Mutations in a minibinder for a CopG family ribbon-helix-helix protein

A proline on one of the target's strands is the most distinctive residue of the site, offering a small, rigid, nonpolar surface close to an arginine. The target is a ribbon-helix-helix protein of the CopG family from Opitutaceae, possibly a single domain of it, and the binder is a helical miniprotein of 80 residues. All structures and binding outcomes here are computed by a model, and none is measured in an assay.

Target sequence: MKSSLTMDKLLPVRTTFSFYTEDLDAIRELRRELRELGLRIDTVKAVRGILHVTSESELLARSIIQFKADEAKKGPREIEMVETRLSVILPAEDLRKLDDVVDELDMKRIKMSRSYVLRALIRSLPPVKTIFKPLAKFTEEKNKAVREQAIKARAATRATRAKKRR

Starting binder sequence: NDDDDELNAEIVKYWRDLFREHFNVLLEAGLSLEEAARILREQAKRGIANLPGHSDKAKRTIEAAFLKQAAEYLRRKRRQ

Predicted structure:
């Protein structure tokens, strides 16, 4: 029995990412722009949405490589930014998407941490206007799965009660 | 980890946030408040029971905290 809401996929996994303040600012700005377009999400949902939107594109590796090249062009960072941390709990299925990217890059001999990959995804996003509709669709697909699972649970309960009356 | 109070609080928050989000979706889909709450409490309880690396005692503590917060949320929703 398989469903997008199976318990294995919903299990919480605590994940800590090593970020810089500019990475957190990028998430904050993304959330502000999405809110202006009518999509209100917190940081965890923003991370999940980014993973969803980017994991459906063969452009993912290219975007990460481009980010690395762009970082190299900046030269030594002027400010030695204290590494900051983002600790979130993600459903196991979302973390698997990120790990799949890390594993794919590793198979190509490009060794990058989870944190670096996520930073690259955040900093390489297309303009918010371009990704708004895919992010909104992702939210609706999750809502649809919730409704479908609830309808099945309700039907199973009613069938059981009908048998007991007989 | 049974003794990590911070992790346990974050796990409770995870299930609470999931409950609240899905609850509104189910109400909009036409389920009664009581049906939606029952389904979602059962979902969270099963998830908590299956947490890797937690003792039965830790799972019961996490579940109790979740159920308390879910009940508080439901009281507010019933008044609306």
């Amino acid at each position: 029995m398989k469903s997008s809401l199976t318990m294995d996929k919903l299990l919480p996994v605590r994940t800590t990412f090593s970020f810089y303040t500019e990475d957190l600012d990028a998430i904050r700005e993304l959330r502000r722009e999405l809110r202006e377009l009518g999509l209100r999400i917190d940081t965890v949902k923003a991370v999940r949405g980014i993973l969803h939107v980017t994991s459906e594109s063969e452009l993912l590796a290219r975007s990460i490589i481009q980010f690395k090249a762009d970082e190299a062009k900046k030269g030594p960072r002027e400010i030695e930014m204290v590494e900051t941390r983002l600790s979130v709990i993600l459903p196991a299925e979302d973390l698997r998407k990120l790990d799949d990217v890390v594993d794919e890059l590793d198979m190509k001999r490009i060794k990058m941490s989870r944190s670096y990959v996520l930073r690259a995804l955040i900093r390489s996003l297309p303009p918010v206007k371009t990704i708004f509709k895919p992010l909104a669709k992702f939210t609706e697909e999750k809502n649809k799965a919730v409704r479908e699972q609830a309808i099945k649970a309700r039907a199973a309960t009613r069938a059981t009660r009908a048998k007991k009356r007989r | 980890n049974d003794d990590d109070d911070e992790l346990n609080a974050e796990i409770v928050k995870y299930w609470r946030d999931l409950f609240r989000e899905h609850f509104n979706v189910l109400l909009e889909a036409g389920l009664s408040l009581e049906e939606a709450a029952r389904i979602l409490r059962e979902q969270a309880k099963r998830g908590i029971a299956n947490l890797p690396g937690h003792s039965d005692k830790a799972k019961r503590t996490i579940e109790a905290a979740f159920l308390k917060q879910a009940a508080e949320y439901l009281r507010r929703k019933r008044r609306q």

In the starting model, the binder's first helix runs across the target's Arg14 and Pro12, passes its Lys45 and reaches the target helix bearing Val146 and Ala150. The binder's second helix meets that same helix and the target's Leu10. Each round makes one mutation in the working design, the best binder so far, and is judged against it.

Round 1 tests Q43F, which gives a poorer predicted binder. Gln43, on the binder's second helix, rests against the target's Leu10, whereas with phenylalanine the model cannot place the binder reliably. An aromatic ring might seem a natural partner for leucine, but it may be too bulky and rigid for the space that a flexible amide fills. Gln43 stays.

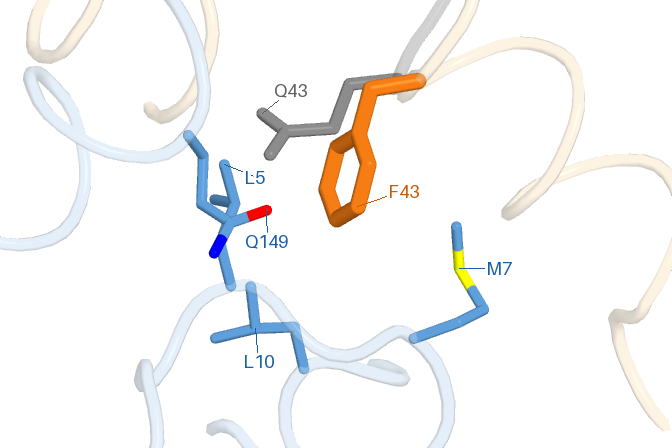
Q43F is shown with the old side chain in gray, the new one in orange, and the target's Leu5, Met7, Leu10 and Gln149 in blue. Each close-up shows one of several predicted models, with close polar atoms joined by dashes; only those that persist from model to model count as bonds in the text.

With Y14A in round 2, the modelled interface deteriorates. The binder's Tyr14, on the first helix, covers the target's Pro12, Ile89 and Pro91 and forms a hydrogen bond to the backbone of its Leu10. Alanine removes both ring and hydroxyl, and no dependable binding mode remains. A methyl group is presumably too small to cover this nonpolar patch, and the mutation is dropped.

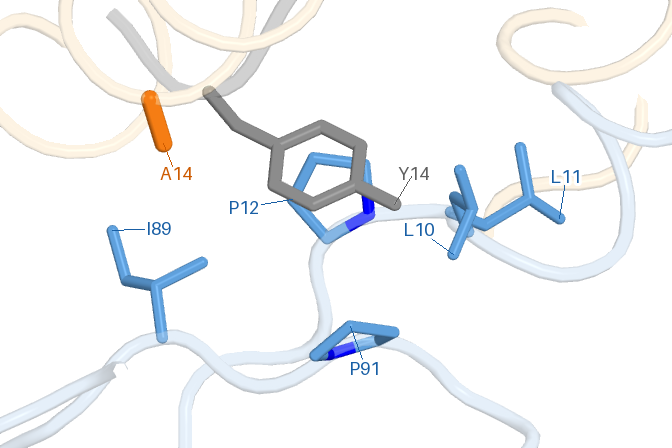
Y14A is shown beside the target's Leu10, Leu11, Pro12, Ile89 and Pro91.

L18F, in round 3, is expected to reduce affinity. Leu18 sits one turn further along the binder's first helix and only grazes the target's Leu10. Phenylalanine leaves the binder's placement uncertain, which suggests that a light contact need not mean there is room for a ring. Leucine is retained.

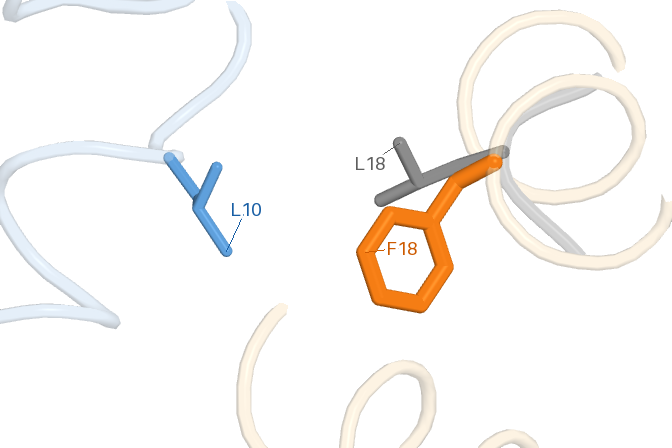
L18F is shown next to the target's Leu10.

Round 4 introduces L7S, and predicted binding is about the same. Near the start of the binder's first helix, Leu7 leans on the target's Arg14, while the shorter serine makes no lasting contact. The binder's Glu6 also loses its salt bridge to Arg14, and its Glu10 leaves the target's Ile89. New contacts, from binder Ile11 to target Pro12 and binder Gln43 to target Met7, may compensate. The working design is unchanged.

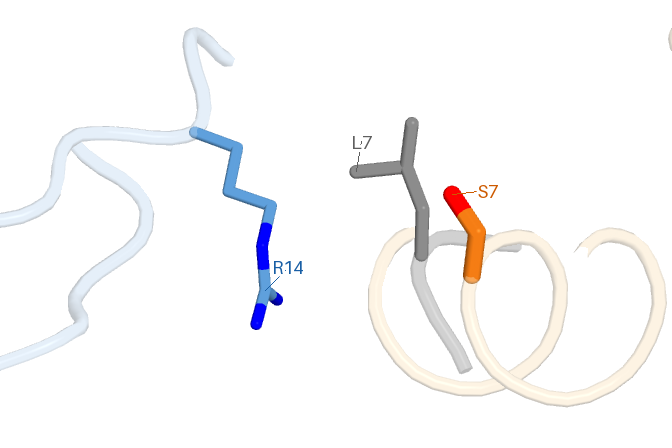
L7S is shown near the target's Arg14.

In round 5, L26Y yields a better predicted binder. Late in the binder's first helix, leucine and tyrosine both lie against the target's Val146 and Ala150, small side chains that a broad ring may cover more fully. The surroundings also adjust. The binder's Ala29 trades contact with the target's Arg147 for a backbone hydrogen bond to Arg154, its Leu31 replaces its Ile39 against Ala150, and its Glu35 switches its salt bridge from Arg154 to Arg161. The gain could come from the ring or from this resettling. L26Y enters the working design.

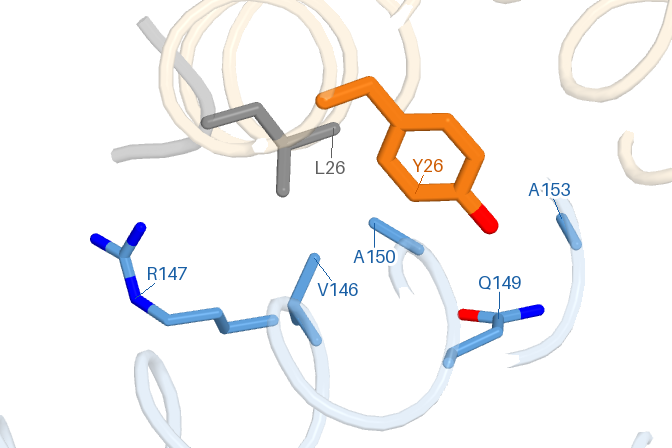
L26Y is shown with the target's Val146, Arg147, Gln149, Ala150 and Ala153.

The modelled interface is essentially unchanged by E21D in round 6. Glu21, on the binder's first helix, forms a salt bridge with the target's Lys45, and aspartate preserves it. The long, flexible lysine can probably reach either carboxylate. Glu21 remains.

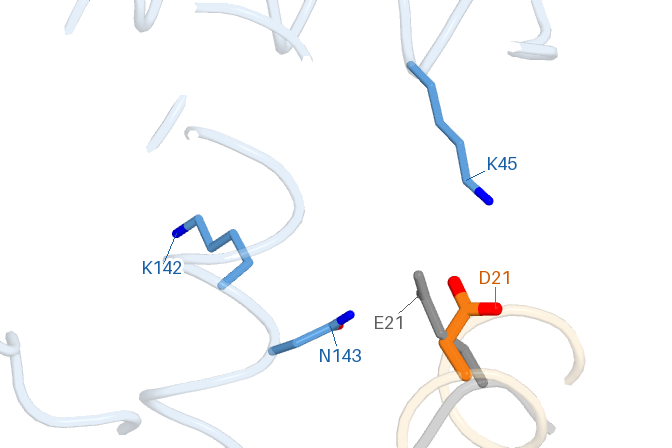
E21D is shown with the target's Lys45, Lys142 and Asn143.

Round 7 makes the mutation L31E, with little effect on expected affinity. Leu31, in the loop between the binder's first two helices, contacts the target's Ala150 and Arg154. Glutamate only brushes Ala153, Arg154 and Thr157, forming no salt bridge, and the binder's Glu35 loses its own with the target's Arg161. That these losses cost so little suggests a tolerant edge of the interface. The mutation is not adopted.

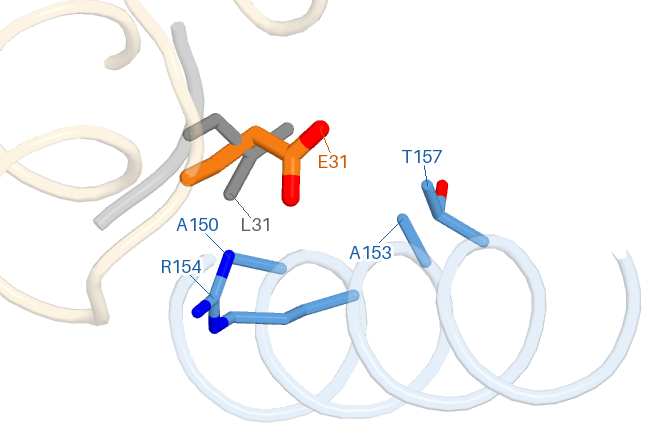
L31E is shown beside the target's Ala150, Ala153, Arg154 and Thr157.

H22N, in round 8, gives a comparable predicted binder. His22 on the binder's first helix touches the target's Val146, and asparagine does likewise. A compact amide apparently serves this contact as well as an imidazole ring. The working design keeps histidine.

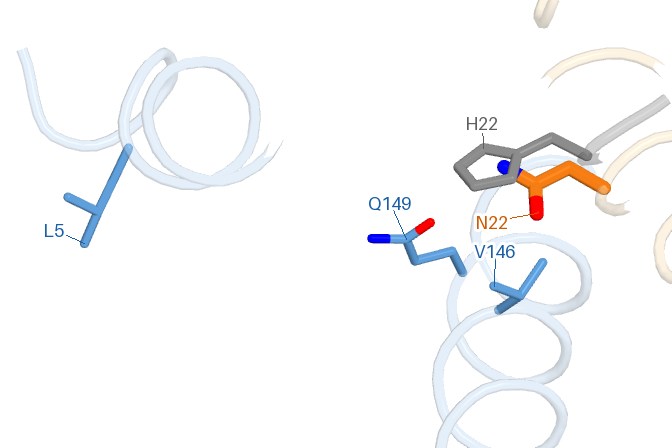
H22N is shown with the target's Leu5, Val146 and Gln149.

With W15Y in round 9, the modelled interface improves. Trp15, on the binder's first helix, sits against the target's Pro12, and tyrosine keeps that partner. Aromatic faces generally pair well with proline, and the smaller ring may fit more comfortably, although the contacts themselves do not explain the gain. W15Y is carried forward alongside L26Y.

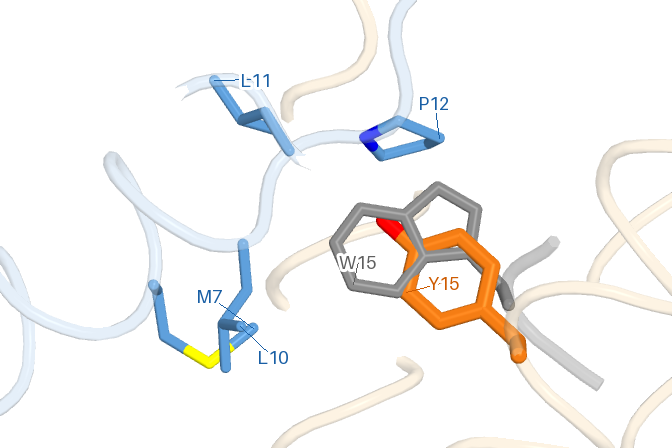
W15Y is shown with the target's Met7, Leu10, Leu11 and Pro12.

Round 10 tests Y14F, which is expected to enhance affinity. Without its hydroxyl, the binder's residue 14 gives up the hydrogen bond to the backbone of the target's Leu10, but its ring still covers Pro12, Ile89 and Pro91. The binder's Leu18, His22 and Leu40 all gain contact with the target's Met7. Taken with the alanine result, this implies that the ring is what matters, and that removing the hydroxyl may let nearby nonpolar surfaces settle together. Y14F joins the working design.

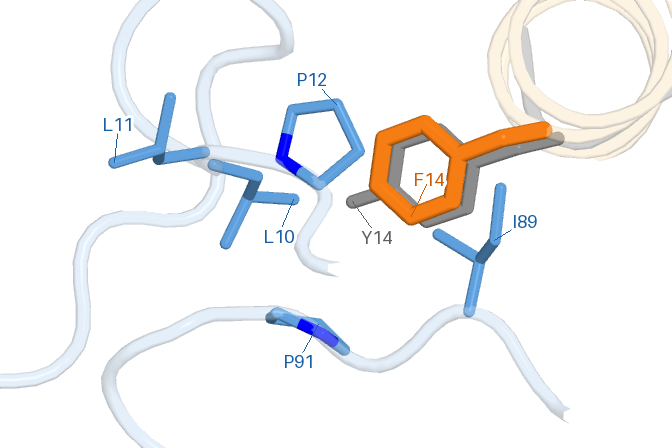
Y14F is shown beside the target's Leu10, Leu11, Pro12, Ile89 and Pro91.

E35L leaves predicted binding much as it was in round 11. In this comparison Glu35, on the binder's second helix, only skims the target's Thr157, and leucine makes fuller contact with it. The glutamate's salt bridges to target arginines come and go between models, so neither side chain seems to provide a firm anchor. Glu35 is kept.

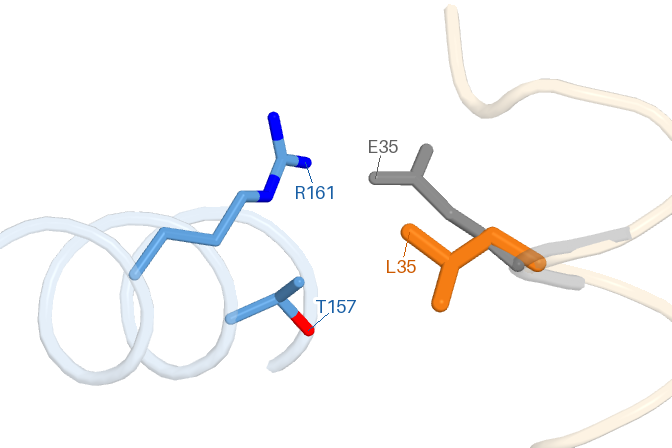
E35L is shown with the target's Thr157 and Arg161.

In round 12, E10F produces a poorer predicted binder. Glu10, on the binder's first helix, forms a salt bridge with the target's Arg14 and also touches its Ile89. Phenylalanine lies against the arginine but supplies neither the charge pairing nor the Ile89 contact. A ring appears to be an inadequate substitute for the carboxylate here, and the mutation is discarded.

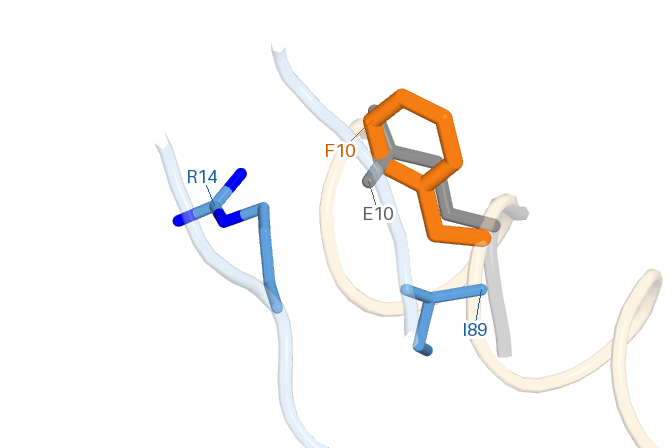
E10F is shown with the target's Arg14 and Ile89.

The modelled interface deteriorates sharply with L18Q in round 13. The binder's Leu18 by now contacts both Met7 and Leu10 of the target, and glutamine holds on to neither. The binder's His22 and Leu40 also lose Met7 and its Gln43 loses the target's Thr6, while its Glu35 gains contact with Thr157. A polar amide probably disrupts this hydrophobic cluster. Since phenylalanine also fares worse, the position seems to need both nonpolar character and moderate size. Leu18 stays.

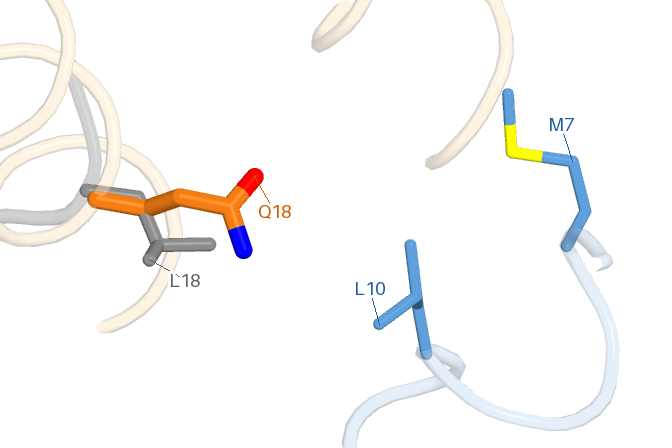
L18Q is shown beside the target's Met7 and Leu10.

Round 14 introduces L31F, and expected affinity holds roughly steady. In the binder's loop, phenylalanine meets the target's Ala150 and Arg154 just as leucine does. With glutamate also tolerated, this position appears fairly indifferent to size and charge. Leucine remains in the working design.

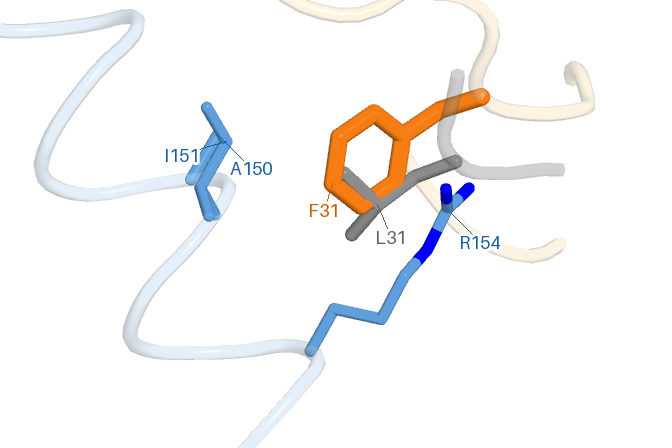
L31F is shown with the target's Ala150, Ile151 and Arg154.

R20E, in round 15, makes a better predicted binder. Neither arginine nor glutamate at this position on the binder's first helix has a persistent contact with the target, although the binder's Ala44 newly reaches the target's Met7. The charge reversal might suit a target rich in lysine and arginine, or might alter the binder's own helix, but the contacts do not settle the cause. R20E is carried forward.

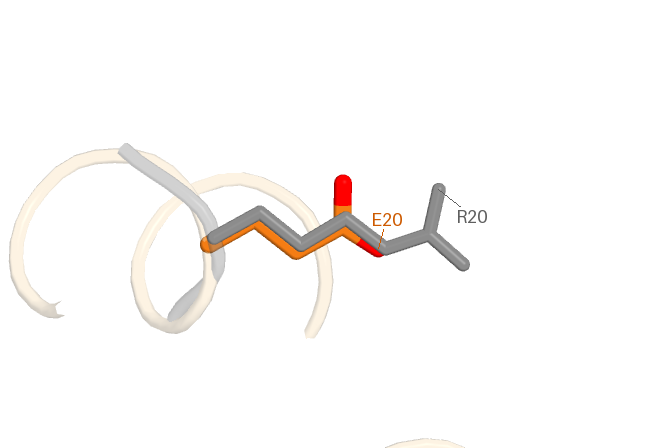
R20E is shown with no target residue close enough to be drawn.

In round 16, G30Y is expected to reduce affinity greatly. Gly30, in the binder's loop just after the first helix, lightly touches the target's Arg154 and Arg158. Tyrosine finds no stable partner, and the binder shifts on the target. The binder's Glu21 and Glu35 lose their salt bridges to the target's Lys45 and Arg158, respectively, and its Ala29 loses the backbone hydrogen bond to Arg154. Glycine can adopt backbone angles that are unfavorable for other residues, and this turn may depend on them. The mutation is dropped.

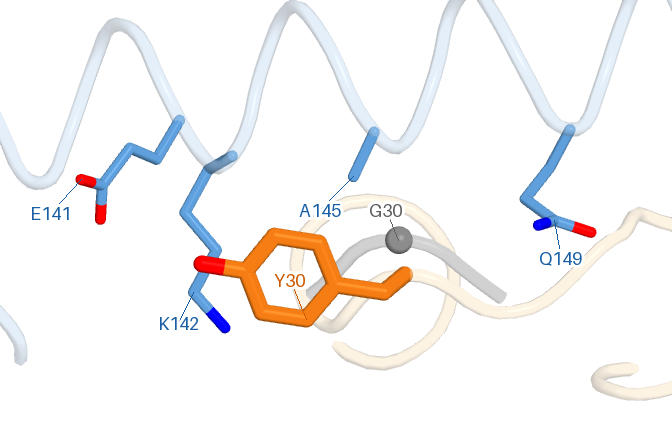
G30Y is shown with the old binder laid onto the new pose, near the target's Glu141, Lys142, Ala145 and Gln149.

With G30R in round 17, the modelled interface deteriorates. Like glycine, the new arginine makes only glancing contact with the target's Arg154 and Arg158. The binder's Asp4 gains a salt bridge to the target's Arg14, but its Glu35 loses the one to Arg158 and its Ala44 leaves Met7. Repulsion between arginines may contribute, though the result with uncharged tyrosine points to a more general need for glycine's small size or flexibility. Gly30 is retained.

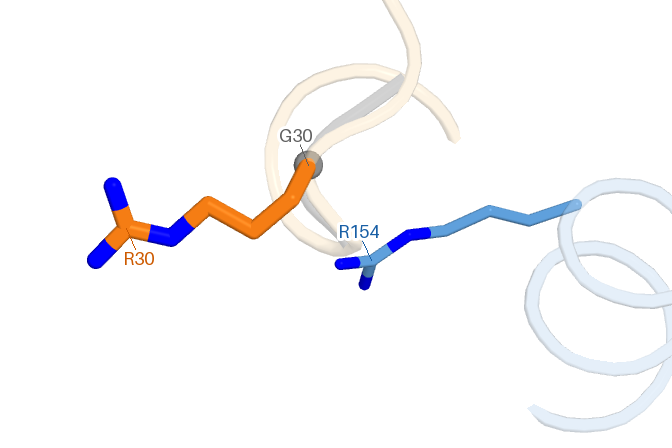
G30R is shown next to the target's Arg154.

The best design overall is Y14F+W15Y+R20E+L26Y. It is a far better predicted binder than the starting design, and its interface is modelled with confidence.

Final binder sequence: NDDDDELNAEIVKFYRDLFEEHFNVYLEAGLSLEEAARILREQAKRGIANLPGHSDKAKRTIEAAFLKQAAEYLRRKRRQ

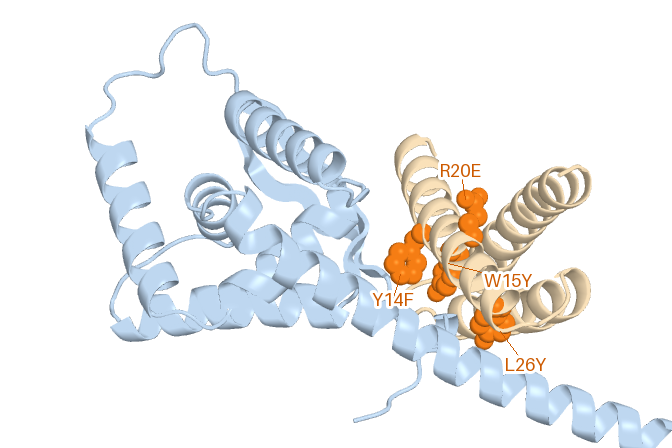
The whole final complex is shown with the target in pale blue, the binder in pale orange, and the side chains that differ from the start as orange spheres.

The predictions favor a binder that covers the target's nonpolar patches with side chains of well-matched size. At binder position 14, phenylalanine is preferred over the target's Leu10, Pro12, Ile89 and Pro91, with tyrosine at position 15 also meeting Pro12. Leucine at position 18 suits the cluster around the target's Met7 and Leu10, supported by the binder's Gln43, and tyrosine at position 26 suits the target's Val146 and Ala150.

Around these patches, the models favor glutamate at binder position 10 for the target's Arg14, and accept either acidic residue at position 21 for its Lys45. They also prefer glutamate to arginine at position 20, away from direct contact, and glycine at position 30. Binder positions 7, 22, 31 and 35 tolerate the substitutions tried. The changes to avoid, on these predictions, are removing the ring at position 14, placing phenylalanine at 10, 18 or 43, putting a polar amide at 18, and adding a large side chain at 30.